# Designing a minibinder for an Anaerofustis exonuclease

Our target is an Anaerofustis exonuclease of the DNA polymerase III epsilon subunit family.

Target sequence: MNIMMDFKYRKYKGKDMFDFPEDYTVIDIETTGLNPDENEIIEVGAVKVRDRKIVDEFSSFVSPKKDIISPEIRKLTGIDEAMIEGADQIEDVIPRFNEFIDGEILLGHNVNFDINFLYDNYERYSDFYLSNDYVDLLKISRKLSPEFENHKLETVLKKLGIKVDQQHRAVSDCIDAHHCFEKYRETIIAQYGDVSVYKMIFNL

Starting binder: MDEEFFLLVVLLYYAYNNGADYEELPEVFSDIDDYLDEAEEKGEPLDYDEYFEQVEKLSPEEQKAFAEEYRKWRKEQ

The two are predicted to dock like this:
Amino acid sequence: MNIMMDFKYRKYKGKDMFDFPEDYTVIDIETTGLNPDENEIIEVGAVKVRDRKIVDEFSSFVSPKKDIISPEIRKLTGIDEAMIEGADQIEDVIPRFNEFIDGEILLGHNVNFDINFLYDNYERYSDFYLSNDYVDLLKISRKLSPEFENHKLETVLKKLGIKVDQQHRAVSDCIDAHHCFEKYRETIIAQYGDVSVYKMIFNL
Amino acid sequence: MDEEFFLLVVLLYYAYNNGADYEELPEVFSDIDDYLDEAEEKGEPLDYDEYFEQVEKLSPEEQKAFAEEYRKWRKEQ
């Protein structure tokens, strides 16, 4: 198996803000694999946050066009064939998801992965470009918790003392990421008095 | 040669060949993607394929040593 990935330039892709907005939308996707060119989105989730509180959510399964759900993907995502049988096609999901996230700053754990997957699907299956700016919980946790053994979402949740849901669904991961992000906001305010110094302190 | 980028590509290859889980590989992909985007924005684009060709020539022992070097360096940043 060859791990040659086509690292491509995404002309209209947004920027990492390295910031702590109070209004944002957390996104999370589940896929059949790691390569946007070969693998497909099977779930899209989002939670909209206003004044640091969740006010709305989006959830949709997506029926893949060609991929099957491998035993490994089923174990990792908790998604099986019955859950996606008869689900909407990506062409139908994108317009609804785009309406939900229009004008939003996006957040996620390693959100670059989700954004690239969504960007390529927007380009392939819609008339839209995904151009939202974003903040990445993975990068924040690496900077503010360098002592952690790793920065997987599960590790960050445990280290920050945030209770996890028993189900691994896209919306549940969005909620978890929101709580981690707010905890990190509280941490930087407690240590430095203001979130605006984050970018300066870490030369971002 | 950009040494940091070389080590990052070694980390990708080593992690893939040694059964990295679905969380580690996407993180390394994102780190490479960010590095390439930053180089492009500075007008000094990097050629991932040329680096990957060099990385493929490393012995398993060299791959491990370089990947561990990068992981230690990352933690010190």
């Amino acid at each position: 198996m060859n791990i040659m990935m086509d690292f491509k330039y995404r002309k209209y892709k947004g920027k990492d803000m390295f910031d702590f907005p109070e209004d944002y939308t957390v996104i999370d996707i589940e896929t059949t694999g790691l390569n946007p060119d070969e693998n497909e989105i099977i779930e899209v989730g989002a939670v909209k946050v206003r004044d640091r509180k969740i006010v709305d959510e989006f959830s949709s399964f997506v029926s893949p066009k060609k991929d099957i759900i491998s035993p490994e993907i089923r174990k990792l995502t908790g998604i099986d064939e019955a859950m996606i049988e008869g689900a909407d096609q990506i062409e139908d999901v994108i317009p609804r998801f785009n309406e939900f996230i229009d004008g939003e700053i996006l957040l996620g754990h390693n959100v670059n992965f989700d954004i690239n997957f969504l960007y390529d699907n927007y380009e392939r299956y819609s008339d839209f470009y995904l151009s939202n700016d974003y903040v990445d919980l993975l990068k924040i946790s690496r900077k503010l918790s360098p002592e952690f053994e790793n920065h997987k979402l599960e590790t960050v949740l445990k280290k920050l003392g945030i209770k996890v849901d028993q189900q691994h669904r896209a919306v549940s991961d969005c909620i978890d990421a929101h709580h981690c992000f707010e905890k990190y906001r509280e941490t930087i305010i407690a240590q430095y008095g203001d979130v605006s110094v984050y970018k300066m302190i870490f030369n971002l | 040669m950009d040494e940091e980028f070389f080590l990052l590509v070694v980390l990708l290859y080593y992690a893939y060949n040694n059964g990295a889980d679905y969380e580690e590989l996407p993180e390394v992909f994102s780190d490479i993607d960010d590095y390439l985007d930053e180089a492009e924005e500075k007008g000094e684009p990097l050629d991932y394929d040329e680096y990957f060709e060099q990385v493929e020539k490393l012995s398993p022992e060299e791959q491990k040593a370089f990947a561990e070097e990068y992981r230690k360096w990352r933690k010190e940043q």

Nothing here is measured in a lab: every structure and every outcome is a computer prediction.

## Round 1

We begin with E27Y and K75R. In the binder's second helix, E27 packs against target L138 and forms a salt bridge with R142. K75, in the fourth, only grazes the target.

This is probably a worse binder, so the starting design remains our parent. Y27 touches target H109, N110, L138 and K152, while R75 makes no lasting contact. The bridges to target R142 from position 27 and to K152 from binder D21 are gone, perhaps costing more than the new packing repays.

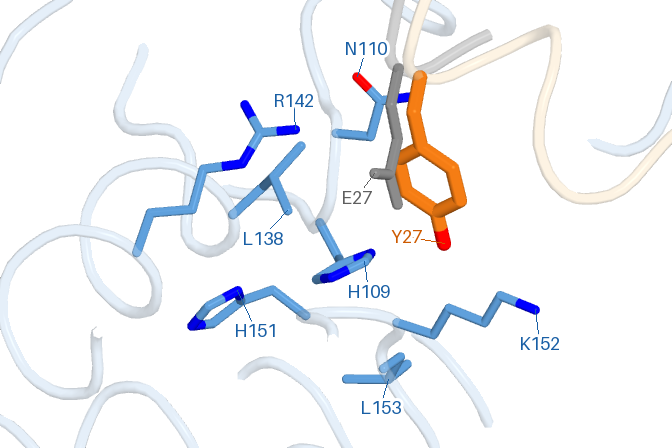
E27Y near target L138, R142 and K152, with the old side chain gray, the new one orange and the target blue. These views use one predicted model apiece and draw its polar contacts as dashes; the text follows the consensus of the predictions, so the two can differ.

## Round 2

Next come Y22K and F29Y, both in helix 2. Y22 rests on target L34, E72, I73 and L76, and F29 on M5, F7 and L34.

Computationally, this variant binds comparably to the parent, which we keep. Y29 holds the same partners, while K22 lets go. So a ring at 29 seems to tolerate a hydroxyl, and Y22 may matter less than its contacts suggest.

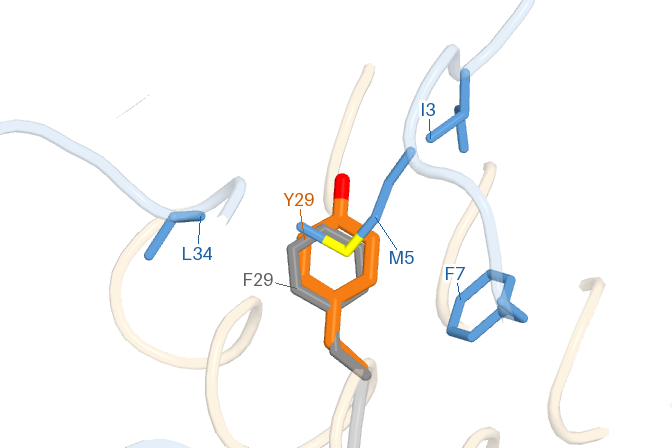
F29Y beside target I3, M5, F7 and L34.

## Round 3

Now take D21G, D33N and E41K. Loop residue D21 pairs with target K152. In helix 2, E41 pairs with target K15, and D33 with K13, besides hydrogen bonding to N112 and N116.

For binding, the combination is predicted to be very detrimental, and we drop it. All three salt bridges vanish, and N33 merely leans on target F7. The losses may add up, but we cannot single one out.

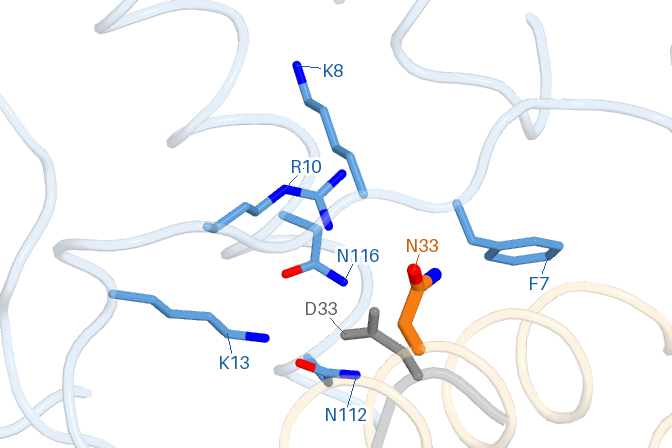
D33N among target F7, K13, N112 and N116.

## Round 4

Here we have Y22N, D31E and D33S. We know Y22's largely hydrophobic patch and D33's polar partners; D31, also in helix 2, bridges to target R142.

The result is probably a far worse binder, and the parent stays. With no reliable placement on the target, we have no new contacts to explain it.

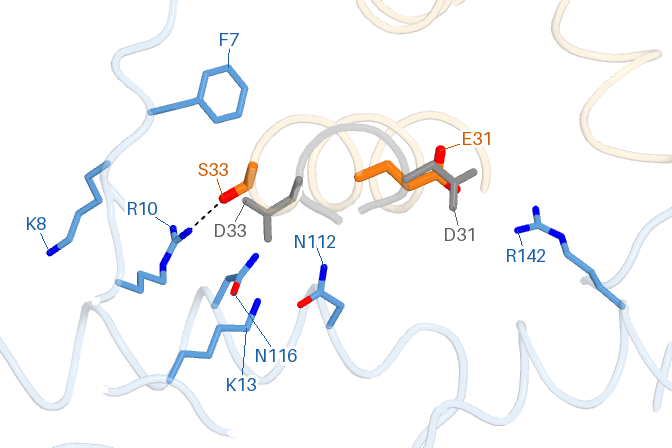
D31E and D33S with target K13, N112, N116 and R142.

## Round 5

Consider Y48H and R74E. Y48, in helix 3, packs against target F7. R74, in helix 4, sits near another positive charge, target R142.

In the computation, this pair binds much less favorably and is discarded. No convincing complex emerges. Histidine may cover F7 less well than tyrosine, though that is only a guess.

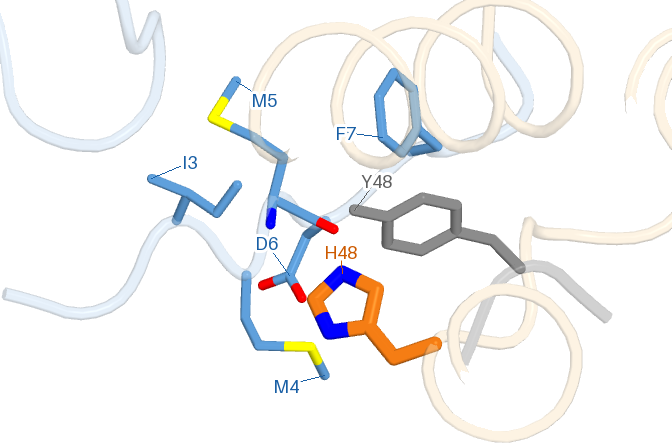
Y48H superposed on the parent's pose, near target residues I3 to F7.

## Round 6

This round combines E40M and F52V. E40, in helix 2, lies against target Y9, and F52, in helix 3, against I3 and M4.

The predicted effect on binding is strongly harmful, so we keep neither. M40 still touches Y9, but V52 reaches only M4. Replacing a large ring with valine plausibly leaves a packing gap, although the methionine could share the blame.

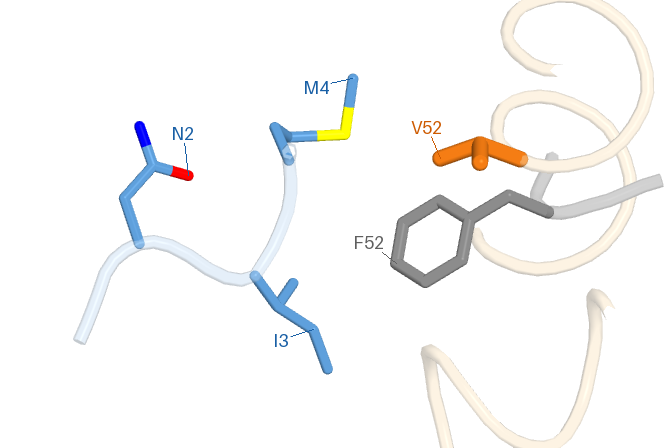
F52V beside target N2, I3 and M4.

## Round 7

We turn to S30N, I32M and E41Y, all in helix 2. S30 hydrogen bonds to target N110 and N112, I32 packs against F7, and E41 pairs with K15.

We probably have a much weaker binder, and the parent stands. The model cannot dock it with confidence, so the cause stays open.

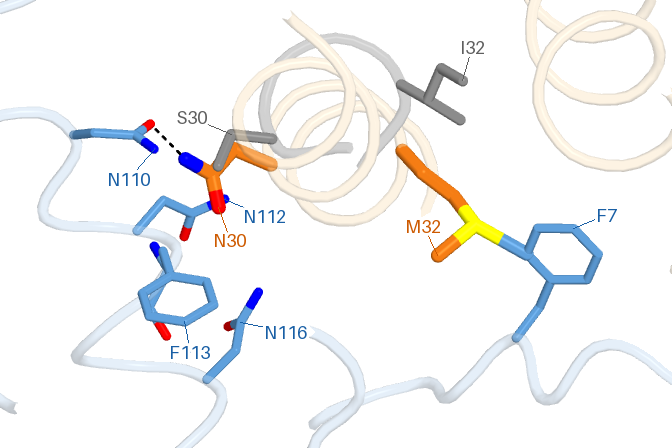
S30N and I32M near target F7, N110 and N112.

## Round 8

Along the same helix, we try D33L, L36T and E40D. D33 meets target K13, N112 and N116, while L36 covers F7 and E40 touches Y9.

Computed binding falls far below the parent's, and we move on without them. There is no dependable structure to inspect. Threonine and aspartate are shorter and less helix-friendly than what they replace, which might contribute.

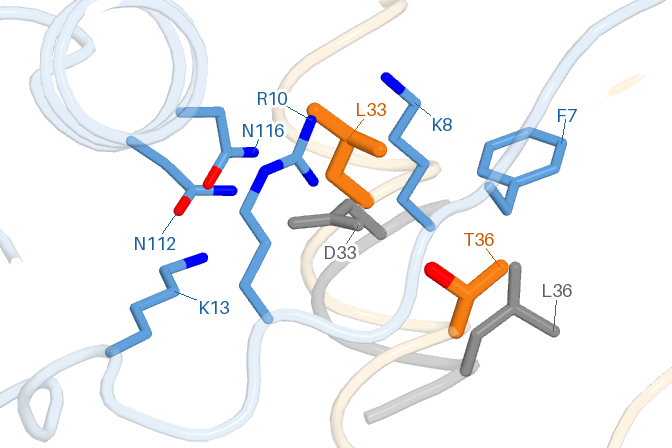
D33L and L36T near target F7, K13, N112 and N116.

## Round 9

Next are E23S, D34E and K75A. In helix 2, E23 packs against target K152 and D34 bridges to K139. K75 just brushes target F148 and E149.

As for binding, the set is predicted to be highly detrimental and is dropped. The placement is too uncertain to tell us why, even with the charge at 34 preserved.

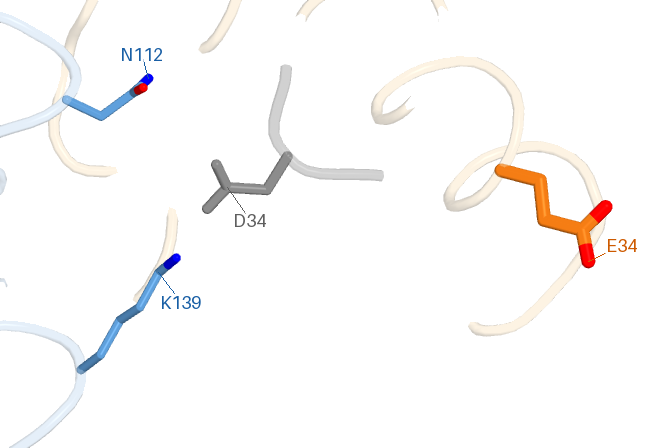
D34E superposed on the parent's pose, with target N112 and K139.

## Round 10

Now we make Y16L, Y22I and R74D. Y16, in helix 1, covers target M1 and I3; Y22 lies on the patch around L34; R74 neighbors R142.

This is likely a far poorer binder, so the parent is unchanged. L16 shifts to target M5, I22 keeps only L34, and D74 finds no stable partner. Binder L12 also loses target I3. Since losing Y22 was tolerated in round 2, helix 1's loosened grip is a reasonable suspect.

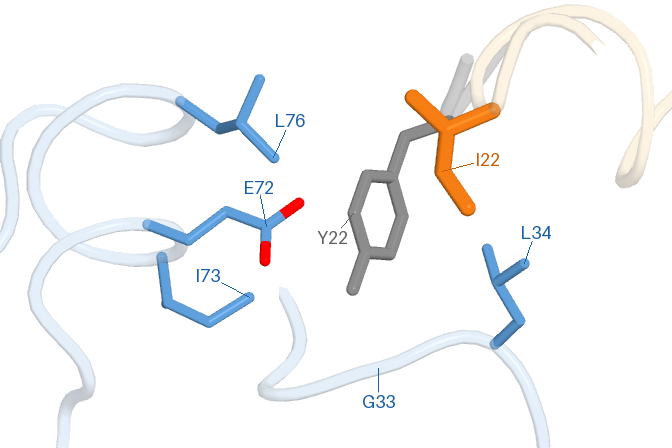
Y22I beside target L34, E72, I73 and L76.

## Round 11

Take P26K, D33Q and E40V, all in helix 2. P26 packs against target L34 and F113, with a backbone hydrogen bond to N110. D33 still engages K13, N112 and N116, and E40 touches Y9.

Computationally, this binder does far better, and it becomes the parent. K26 and V40 keep their predecessors' contacts. Q33 packs against target F7 and hydrogen bonds to R10 and the backbone of K8. Binder D34 takes over a bond to target N112, and binder E24 and D37 gain packing on K152 and Y9, respectively.

Glutamine may reach backbone that the shorter asparagine and serine cannot, and removing proline may steady the helix. We cannot divide the credit.

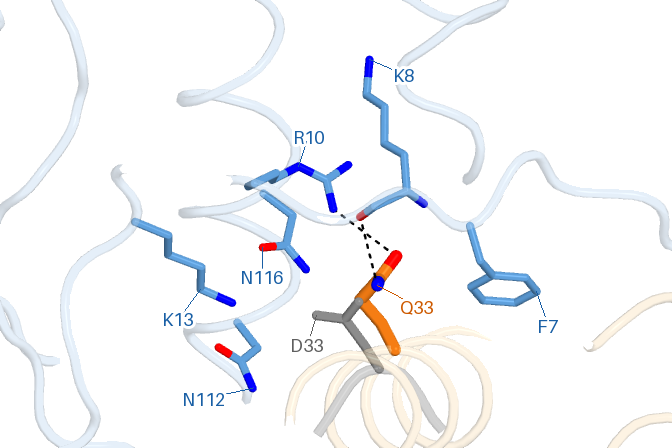
D33Q among target F7, K8, R10, K13, N112 and N116.

## Round 12

On this parent we try F29W and R74E. F29 now contacts target I3, M5, F7 and L34, and R74 still faces R142.

For binding, the pair is predicted to be neutral, and we do not carry it forward. E74 forms a salt bridge with R142. W29 gains target N35 and a hydrogen bond to L34's backbone, but loses F7, as do binder I32 and Q33. Gains and losses may cancel. Tolerating R74E here also casts suspicion on Y48H in round 5, though the parent differs.

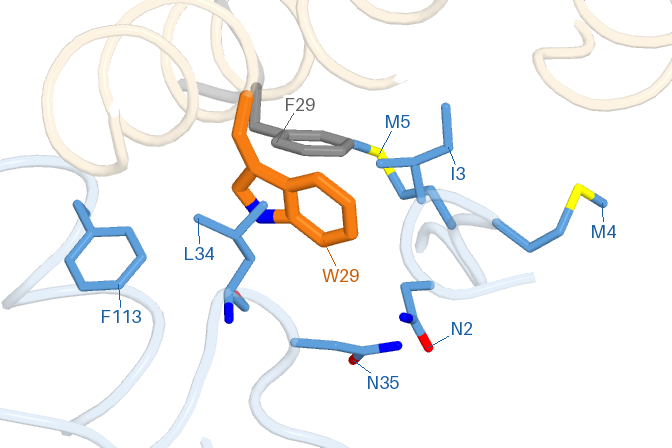
F29W near target I3, M5, L34 and N35.

## Round 13

Here the mutations are L12K and E24S. L12, in helix 1, packs against target I3. E24, in helix 2, lies along target K152 and pairs with its charge.

This is probably a much worse binder, and we reject it. No trustworthy complex appears. A charge beside hydrophobic I3, or the missing acid at 24, could be responsible.

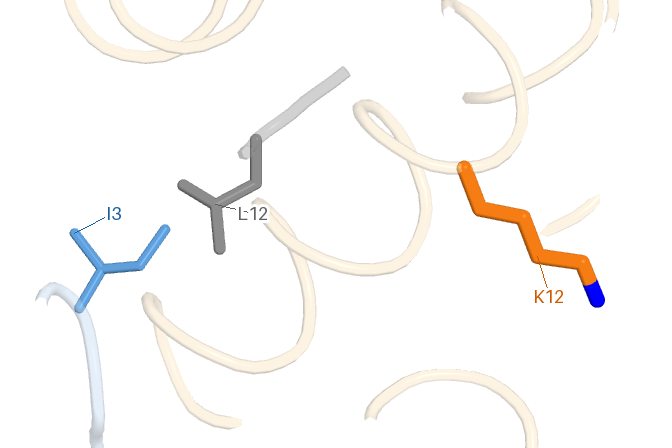
L12K superposed on the parent's pose, next to target I3.

## Round 14

Now consider E24M and D37P in helix 2, where E24 pairs with target K152 and D37 rests on Y9.

The modelled binding is far less favorable, so the parent stays. M24 leaves K152, while P37 still touches Y9. Binder K26 loses its bond to target N110, and binder F29 loses target F7. Proline may distort the helix, but notice that both variants lacking E24 fare badly.

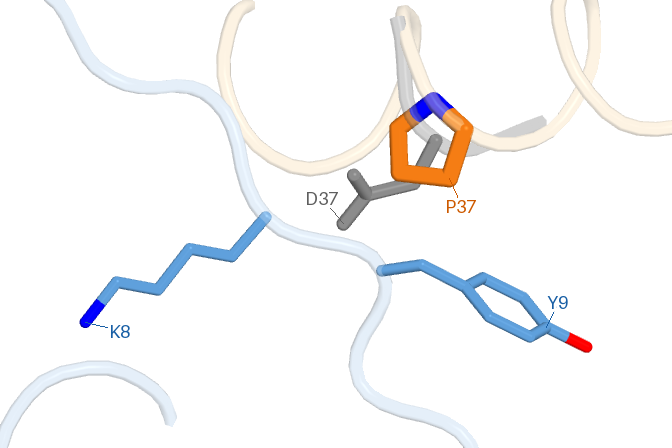
D37P near target K8 and Y9, with the parent superposed on the variant's pose.

## Round 15

We try V10A in helix 1 and R71L in helix 4. Neither original residue has a stable contact with the target.

As far as binding goes, the pair is predicted to be beneficial, and we adopt it. The new residues stay clear of the target too, but binder F52 now packs against target F7, and binder Y48 hydrogen bonds to its backbone. Direct contacts cannot explain the gain; the helices may settle differently.

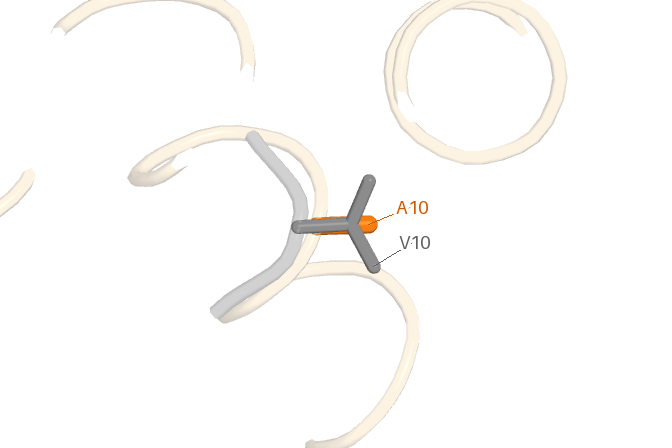
V10A, with no target residue close enough to be drawn.

## What this target wants

Our best design carries V10A, P26K, D33Q, E40V and R71L, and is predicted to bind far better than the start.

Final binder: MDEEFFLLVALLYYAYNNGADYEELKEVFSDIQDYLDEAVEKGEPLDYDEYFEQVEKLSPEEQKAFAEEYLKWRKEQ

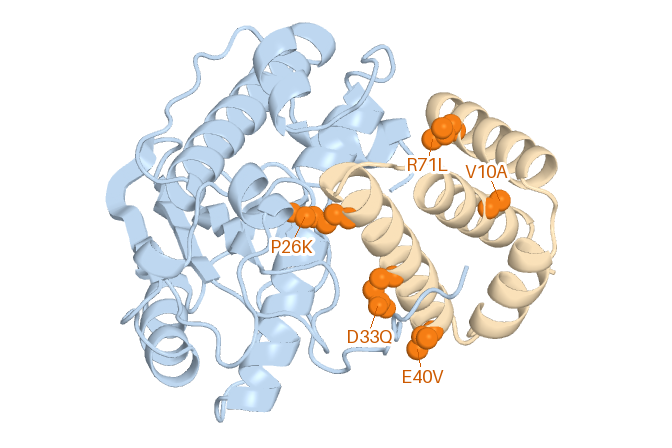
The final complex, with the target pale blue, the binder pale orange and the changed side chains as orange spheres.

The predictions favor a hydrophobic cover for the target's N-terminal stretch. Binder L12, Y13 and Y16 cover target M1 and I3, while binder F29, I32, L36, Y48 and F52 surround target F7. Binder position 29 appears to accept any of the three aromatics tried, and shares target L34 with binder L25 and K26. The favored design also has glutamine at 33, reaching the target backbone, and valine at 40, against target Y9.

Around this core, the predictions favor acids facing the target's positive charges: binder D21 and E24 for K152, E27 and D31 for R142, D34 for K139 and D37 for K13.

They disfavor stripping those acids, shrinking or charging the hydrophobic cover, and putting proline in the middle of helix 2. Because every round combines mutations, each of these preferences remains an inference.